The target was a Gnk2-homologous domain-containing protein from Arabidopsis.

Target sequence: MYKHLLRKRCPRDKGAIIWYDQCLVDFSSLDTFGQINYDDNFCMPSTKNLIGDSISFEERLRLLDNLTEMAVTKIDRNIKGIKKAVLYAAGERRLGKNNLYGMVQCSGDLSVQGCNECMTYYTVHFQNCWKSKQGVRVLSRSCNFRYELYPFINPKGPYYTKF

Starting minibinder: MSKEKKEKFKKKLQKLKDRMDKIMKKLKEEPSESSSDFLDDKLELLEKLFKRSMSALEFALKDGKKNYDKYFDKVEKMLLRVLEDALK

In silico complex, binder last:
């Protein structure tokens, strides 16, 4: 029980404890704090292709860009004496007969600029992976994003926007 | 990354910037009775994506990304896809 709990919860406040699965982000954060890690990343596209003009490439990019902007402008007031961006946003946009749902998350050690750079880098880097797909998950150590044509985040939760 | 590769990268970046500026200027100068506000919105996104993509590429240089030319080509391809959507 104690081992499993420690492996699921990285002790960020205490510095690096090397957990190859969950604390790998903290280890990178200690050596390259505030910098984007480009080494470990994955693109997991839906098997379903977009058909016709249902949701354009530009519309999907716009949602991700809008979510990134919200992630870096919303402030977490729970940090004592320091205003820090939440670095998370989720939301949806109605586009004709479809709804597009998205989520953006950046590592907590990134600046506003770092989060913007990480999101932009991976949307460009993996564009051939997701360009024709109904949904995608892009995962990296520094930022993650997802879009789908179905809801996957509770819209009543925090930092959720309907555009 | 060698000095020579950095210089090639800077030249490609300036070239892309000049191309985008010319396209943006031409699109803003052409009258469009039915699509003016729609086109302006697409051009704003395109300009934002261009700026962020160049900044992201500069950040990637710090972490030893070796295929800068491939990433730059991907940026150009993405911007062209957005432009094609804007012209529909």
């Amino acid at each position: 029980m104690y081992k499993h709990l420690l492996r699921k919860r990285c002790p960020r406040d205490k510095g690096a404890i090397i957990w190859y699965d969950q604390c790998l982000v903290d280890f990178s954060s200690l050596d390259t704090f505030g910098q984007i890690n480009y080494d470990d990343n994955f693109c997991m596209p839906s098997t379903k292709n977009l058909i016709g003009d249902s949701i354009s490439f530009e519309e999907r990019l716009r949602l991700l860009d809008n979510l990134t902007e919200m992630a870096v402008t919303k402030i977490d007031r729970n940090i004592k004496g320091i205003k820090k961006a939440v670095l998370y946003a989720a939301g949806e946009r109605r586009l004709g007969k479809n709804n597009l749902y998205g989520m953006v998350q950046c590592s907590g050690d990134l600046s506003v600029q770092g989060c913007n750079e990480c999101m932009t880098y991976y949307t460009v880097h993996f564009q051939n992976c997701w360009k024709s797909k109904q949904g995608v998950r892009v995962l990296s150590r520094s930022c993650n994003f997802r879009y789908e044509l179905y809801p996957f985040i509770n819209p009543k939760g925090p930092y959720y926007t309907k555009f | 990354m060698s000095k020579e590769k950095k210089e090639k990268f800077k030249k490609k970046l300036q070239k892309l910037k000049d191309r985008m500026d010319k396209i943006m200027k031409k699109l803003k100068e052409e009258p469009s009775e039915s699509s003016s506000d729609f086109l302006d919105d697409k051009l704003e996104l395109l300009e934002k994506l261009f700026k962020r993509s160049m900044s992201a590429l500069e950040f990637a240089l710090k972490d030893g990304k070796k295929n800068y030319d491939k990433y730059f080509d991907k940026v150009e391809k993405m911007l062209l896809r957005v432009l094609e959507d804007a012209l529909k």

Every structure here, and every gain, loss or retention of binding, was computed rather than measured.

The first mutant combined the binder substitutions K42E and F59V, and predicted affinity fell. In the binder's second helix, Lys42 had formed a salt bridge with target Glu58, while Phe59 had rested against target Glu117. The mutant could not be placed reliably on the target, but an acid facing Glu58 plausibly turned attraction into repulsion. The starting design remained the current lead.

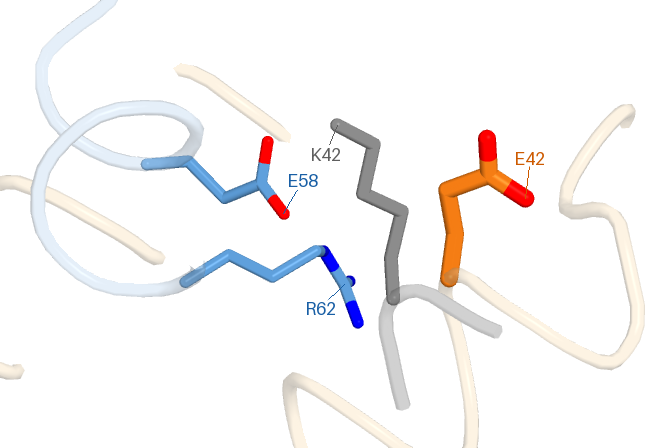
K42E overlaid on the earlier pose, with the old side chain gray, the new one orange, and target Glu58 and Arg62 blue. In every panel, a dashed line is a polar contact in that particular model; a bond that most other predictions lack is treated as absent in the text.

Pairing L45I with D85A was computed to be unfavorable. Binder Leu45 had packed against target Glu58 and Arg62, and Asp85, in the binder's third helix, had hydrogen-bonded to the backbone of target Phe57 and Glu58. An alanine side chain cannot make those bonds, though without a dependable model neither substitution could be singled out.

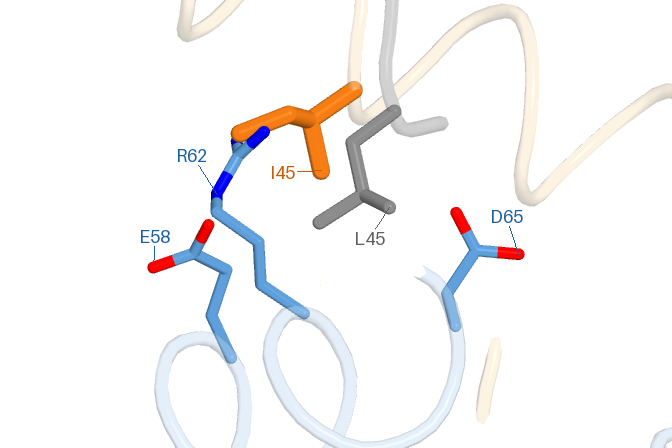
L45I superimposed on the earlier pose, beside target Glu58, Arg62 and Asp65.

With L45F, F59A and Y71F, predicted affinity rose sharply. Binder Phe45 kept leucine's contacts and also reached target Leu61 and Asp65, suggesting that the broad ring covered this helical surface better. Ala59 still touched target Glu117, and Phe71 still met target Tyr121 and Val124, although binder Ala56 lost its backbone hydrogen bond to Glu117. The credit could not be divided, and all three substitutions went forward in the current lead.

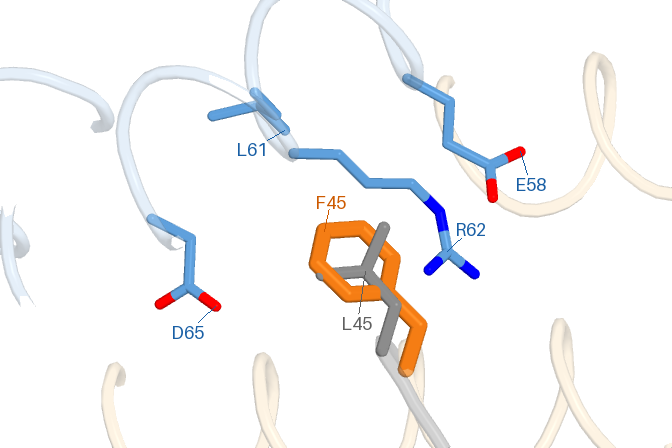
L45F among target Glu58, Leu61, Arg62 and Asp65.

The mutant carrying R52L, S53I and R81D was predicted to be severely damaging, and no trustworthy pose emerged. Binder Arg52 had paired with target Asp65, while Ser53 had only grazed the target. Binder Arg81 had lain against target Phe57 and Lys131 and hydrogen-bonded to Gln127 and Asn128. Aspartate removed a like charge near Lys131, but was probably too short to preserve those contacts.

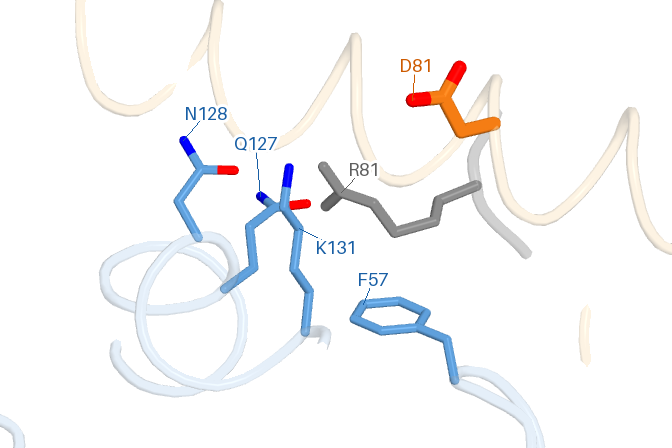
R81D laid over the earlier pose, with target Phe57, Gln127, Asn128 and Lys131.

K48I and S53P sent predicted affinity far down. Isoleucine could not reproduce binder Lys48's salt bridge to target Asp65. Proline, which lacks the backbone hydrogen that a helix relies on, may also have distorted the second helix, though the complex was too uncertain to show it.

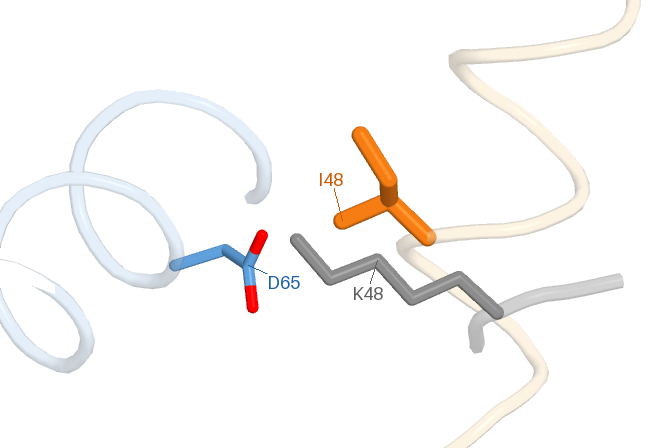
K48I near target Asp65, overlaid on the earlier pose.

Next came S55F, F71M and K77S, which together were computed to be unfavorable. Binder position 55 traded a hydrogen bond to target Glu117 for packing against Gln113 and Glu117, perhaps a poor exchange on so polar a patch. Met71 kept the ring's partners and added target His125, while position 77 stayed marginal. Touching more residues did not make a better design.

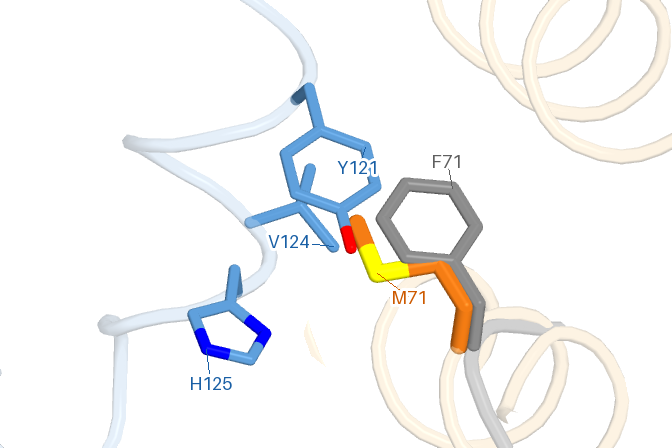
F71M with target Tyr121, Val124 and His125.

Predicted affinity fell steeply with K74I and R81F. Binder Lys74 had hydrogen-bonded to target His125, and Arg81 to target Gln127 and Asn128. Neither hydrophobic side chain can donate such bonds, which may explain why the mutant found no convincing position on the target.

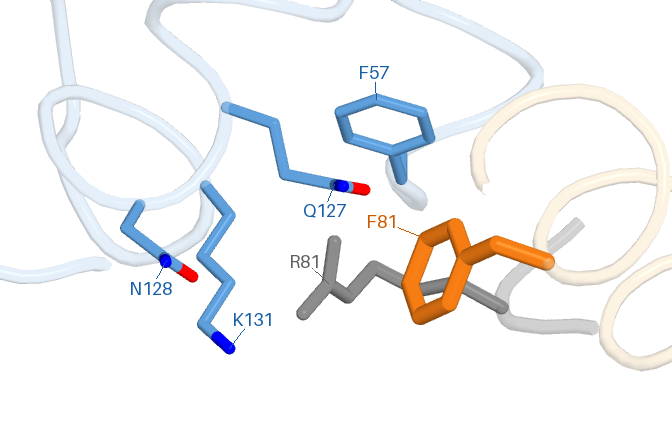
R81F beside target Phe57, Gln127, Asn128 and Lys131.

K42Y with D85H was predicted to be highly damaging. Both original binder residues had engaged target Glu58, Lys42 through its charge and Asp85 through the target's backbone. Replacing both with rings may have loosened this end of the interface, but the new contacts could not be modelled reliably.

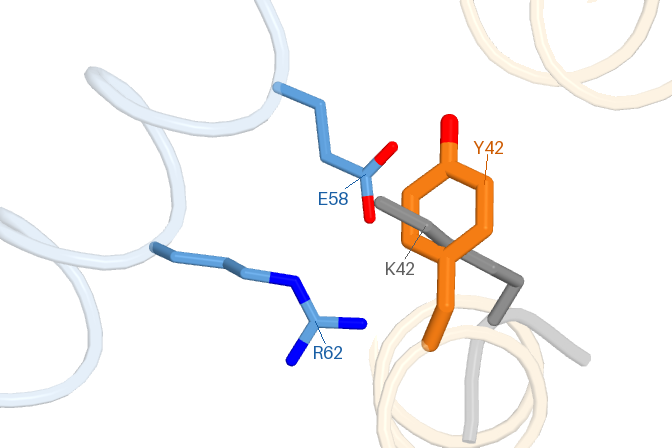
K42Y superimposed on the earlier pose, near target Glu58 and Arg62.

M78Y and D85L were predicted to be tolerated, leaving modelled binding about the same. Like methionine, binder Tyr78 lay against target Phe57, Leu61, Val124 and Gln127, though its backbone hydrogen bond to Gln127 disappeared. Leu85 exchanged aspartate's hydrogen bonds for packing against target Phe57, so those bonds appeared dispensable in this setting. The current lead was kept.

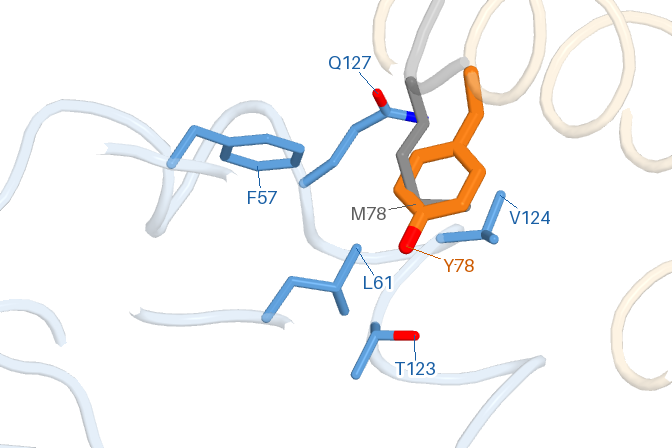
M78Y surrounded by target Phe57, Leu61, Thr123, Val124 and Gln127.

Combining F45L with A60P was computed to be strongly unfavorable. Back as leucine, binder residue 45 no longer reached target Leu61 or Asp65. Pro60 gave up alanine's contacts with target Tyr38 and Tyr121, and binder Ser55 lost its hydrogen bond to target Glu117. Both the smaller side chain and a proline-strained helix could have contributed.

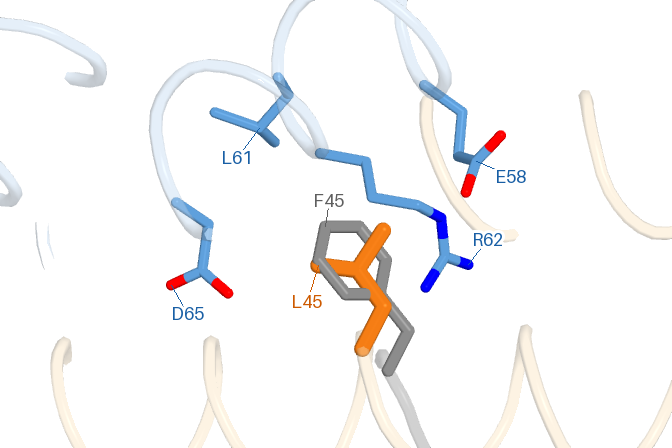
F45L facing target Glu58, Leu61, Arg62 and Asp65.

For F45K, F71W and M78Q, predicted affinity dropped a long way. These substitutions altered three hydrophobic binder residues that had between them covered target Phe57, Leu61, Tyr121 and Val124. Making two polar and enlarging the other may have disrupted too much packing at once, although no credible pose was available to check.

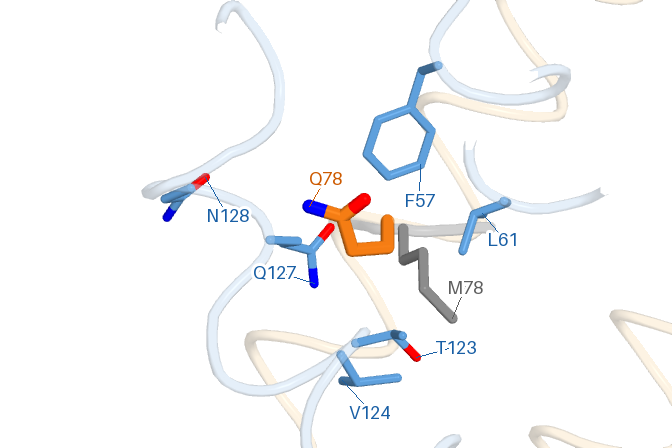
M78Q overlaid on the earlier pose, with target Phe57, Leu61, Thr123, Val124, Gln127 and Asn128.

A mutant with K42E, F45L and K65R was predicted to be very damaging. Binder Lys65, in a loop, had held no consistent contact in the current lead. The complex was unresolved, but the likelier causes were the reversed charge opposite target Glu58 and the loss of the ring that reached target Leu61 and Asp65.

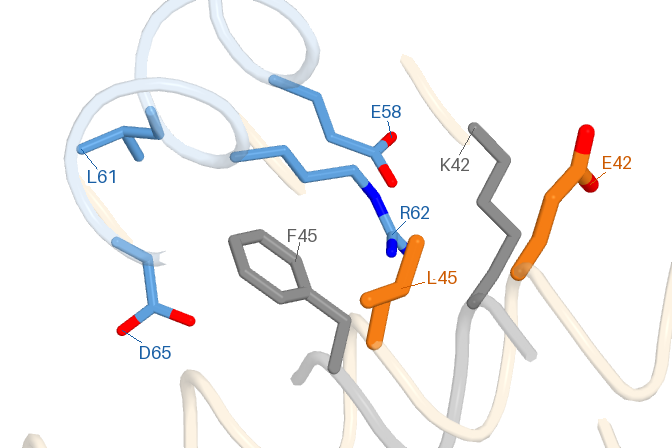
F45L and K42E laid over the earlier pose, beside target Glu58, Leu61, Arg62 and Asp65.

F45P plus R52M was computed to be deeply unfavorable and yielded no reliable complex. Methionine could not keep binder Arg52's salt bridge to target Asp65. Proline was plausibly the greater problem, since it both removed Phe45's packing surface and threatened the second helix.

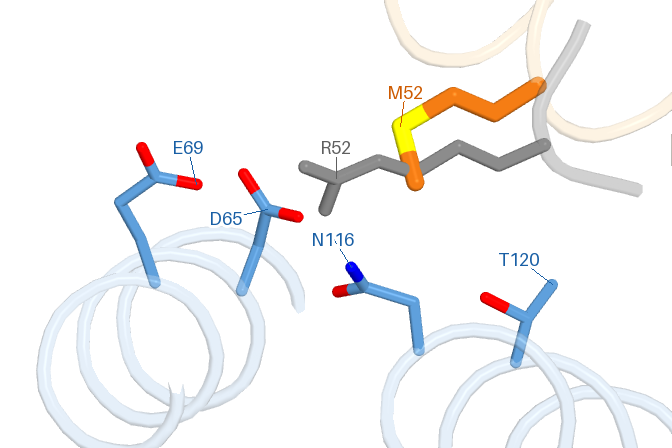
R52M superimposed on the earlier pose, with target Asp65, Glu69, Asn116 and Thr120.

Predicted affinity rose with R52L and E58R. Binder Leu52 gave up the salt bridge to target Asp65 and settled against target Asn116 and Thr120, where threonine's methyl group may suit a nonpolar neighbor. Binder Arg58 made no lasting target contact, so the contacts did not explain any part it played. This mutant became the current lead, suggesting that R52L's earlier poor showing owed more to S53I or R81D.

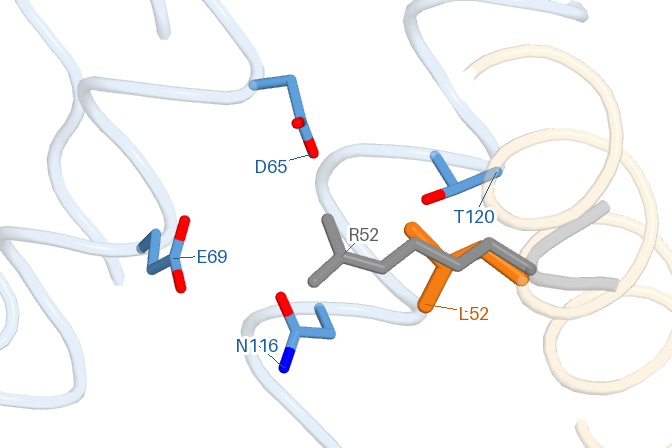
R52L among target Asp65, Glu69, Asn116 and Thr120.

K25A, K74E and M78Q together were predicted to be severely damaging. Lys25, in the binder's first helix, had no regular partner on the target. Binder Lys74 had packed against and hydrogen-bonded to target His125, and Met78 had covered target Phe57, Leu61 and Val124. Disturbing both neighboring sites may have cost the mutant a well-defined pose.

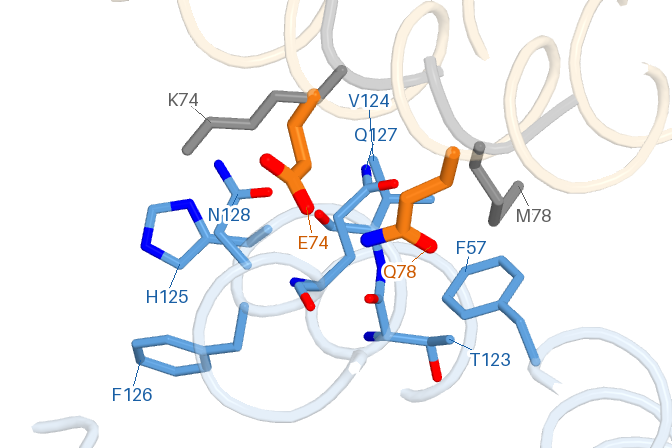
M78Q and K74E overlaid on the earlier pose, near target Phe57 and Thr123 through Asn128.

With K42R and M78Q, predicted affinity fell heavily, and the binder's placement was uncertain. Arginine preserved the positive charge facing target Glu58, so suspicion fell more on binder Gln78. Its amide may have lacked suitable support on the hydrophobic patch in this version of the interface.

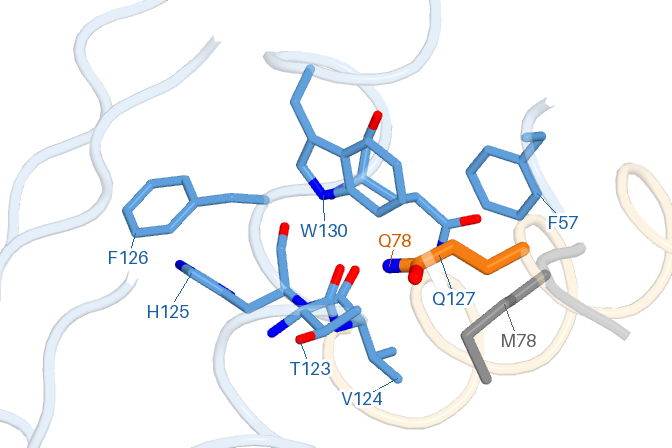
M78Q laid over the earlier pose, with target Phe57, Thr123 through Gln127, and Trp130.

L49R with M78Q was predicted to be strongly advantageous. Binder Leu49 had only brushed target Leu61, whereas Arg49 packed against it, formed a salt bridge with target Asp65 and hydrogen-bonded to target Thr123. Gln78 still touched target Phe57 and Val124, and hydrogen-bonded to Gln127 and the backbone of Thr123. The pose shifted, with binder Lys48 releasing Asp65 and binder Asp63 and Lys65 gaining hydrogen bonds to target Tyr38 and Tyr121, respectively. Arg49 may have created a setting that satisfied glutamine's polar groups, though neither substitution was tested alone. Both joined the current lead.

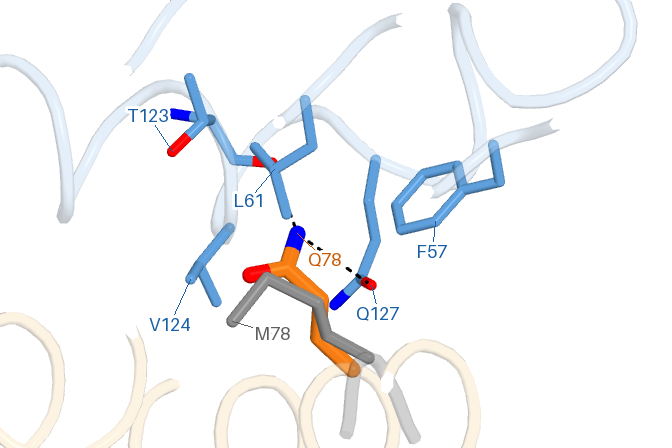
M78Q with target Phe57, Leu61, Thr123, Val124 and Gln127.

Adding K42R, S53I and V82L was computed to be unfavorable. Binder Arg42 kept the salt bridge to target Glu58, Ile53 met target Thr120 and Val124, and Leu82 reached target Phe57, Glu58 and Leu61. However, the new hydrogen bonds to target Tyr38 and Tyr121 vanished, as did binder Val75's contact with Val124. The extra bulk may have nudged the binder out of its close fit.

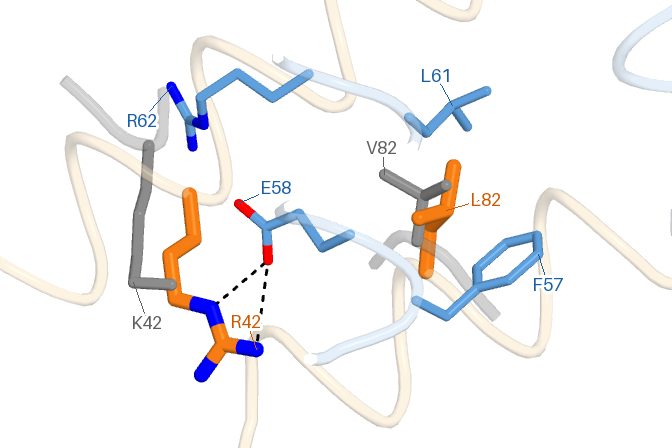
V82L and K42R beside target Phe57, Glu58, Leu61 and Arg62.

The best design overall carried L45F, L49R, R52L, E58R, F59A, Y71F and M78Q. It had a confidently modelled interface and was predicted to bind far better than the start.

Final sequence: MSKEKKEKFKKKLQKLKDRMDKIMKKLKEEPSESSSDFLDDKLEFLEKRFKLSMSALRAALKDGKKNYDKFFDKVEKQLLRVLEDALK

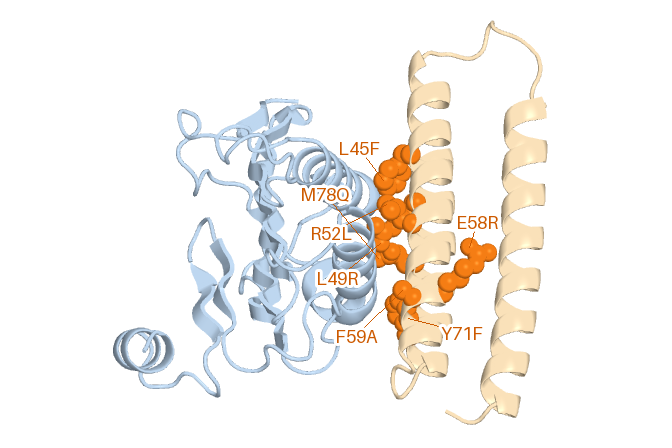
The final complex, with the target pale blue, the binder pale orange, and side chains that differ from the start as orange spheres.

Against this target, the predictions favored two binder helices that mixed hydrophobic packing with well-placed polar groups. On the second helix, that meant an aromatic ring at 45 against target Glu58, Leu61 and Arg62, leucine at 52 against target Asn116 and Thr120, and positive charges at 42 and 48 opposite target Glu58 and Glu69. Arginine at 49 linked target Asp65 and Thr123. Glutamine at 78 was favored only alongside that arginine, and otherwise methionine or tyrosine suited the site.

On the third helix, the favored design kept phenylalanine at 71 against target Tyr121 and Val124, and long, basic side chains at 74 and 81 near target His125 and Phe57. Binder Ser55, Asp63 and Lys65 supplied hydrogen bonds to target Glu117, Tyr38 and Tyr121. Although substitutions always came in groups, the predictions argued against proline in the second helix, an acid at 42, loss of the ring at 45, replacement of the basic residues at 74 and 81, and extra bulk at 53 or 55.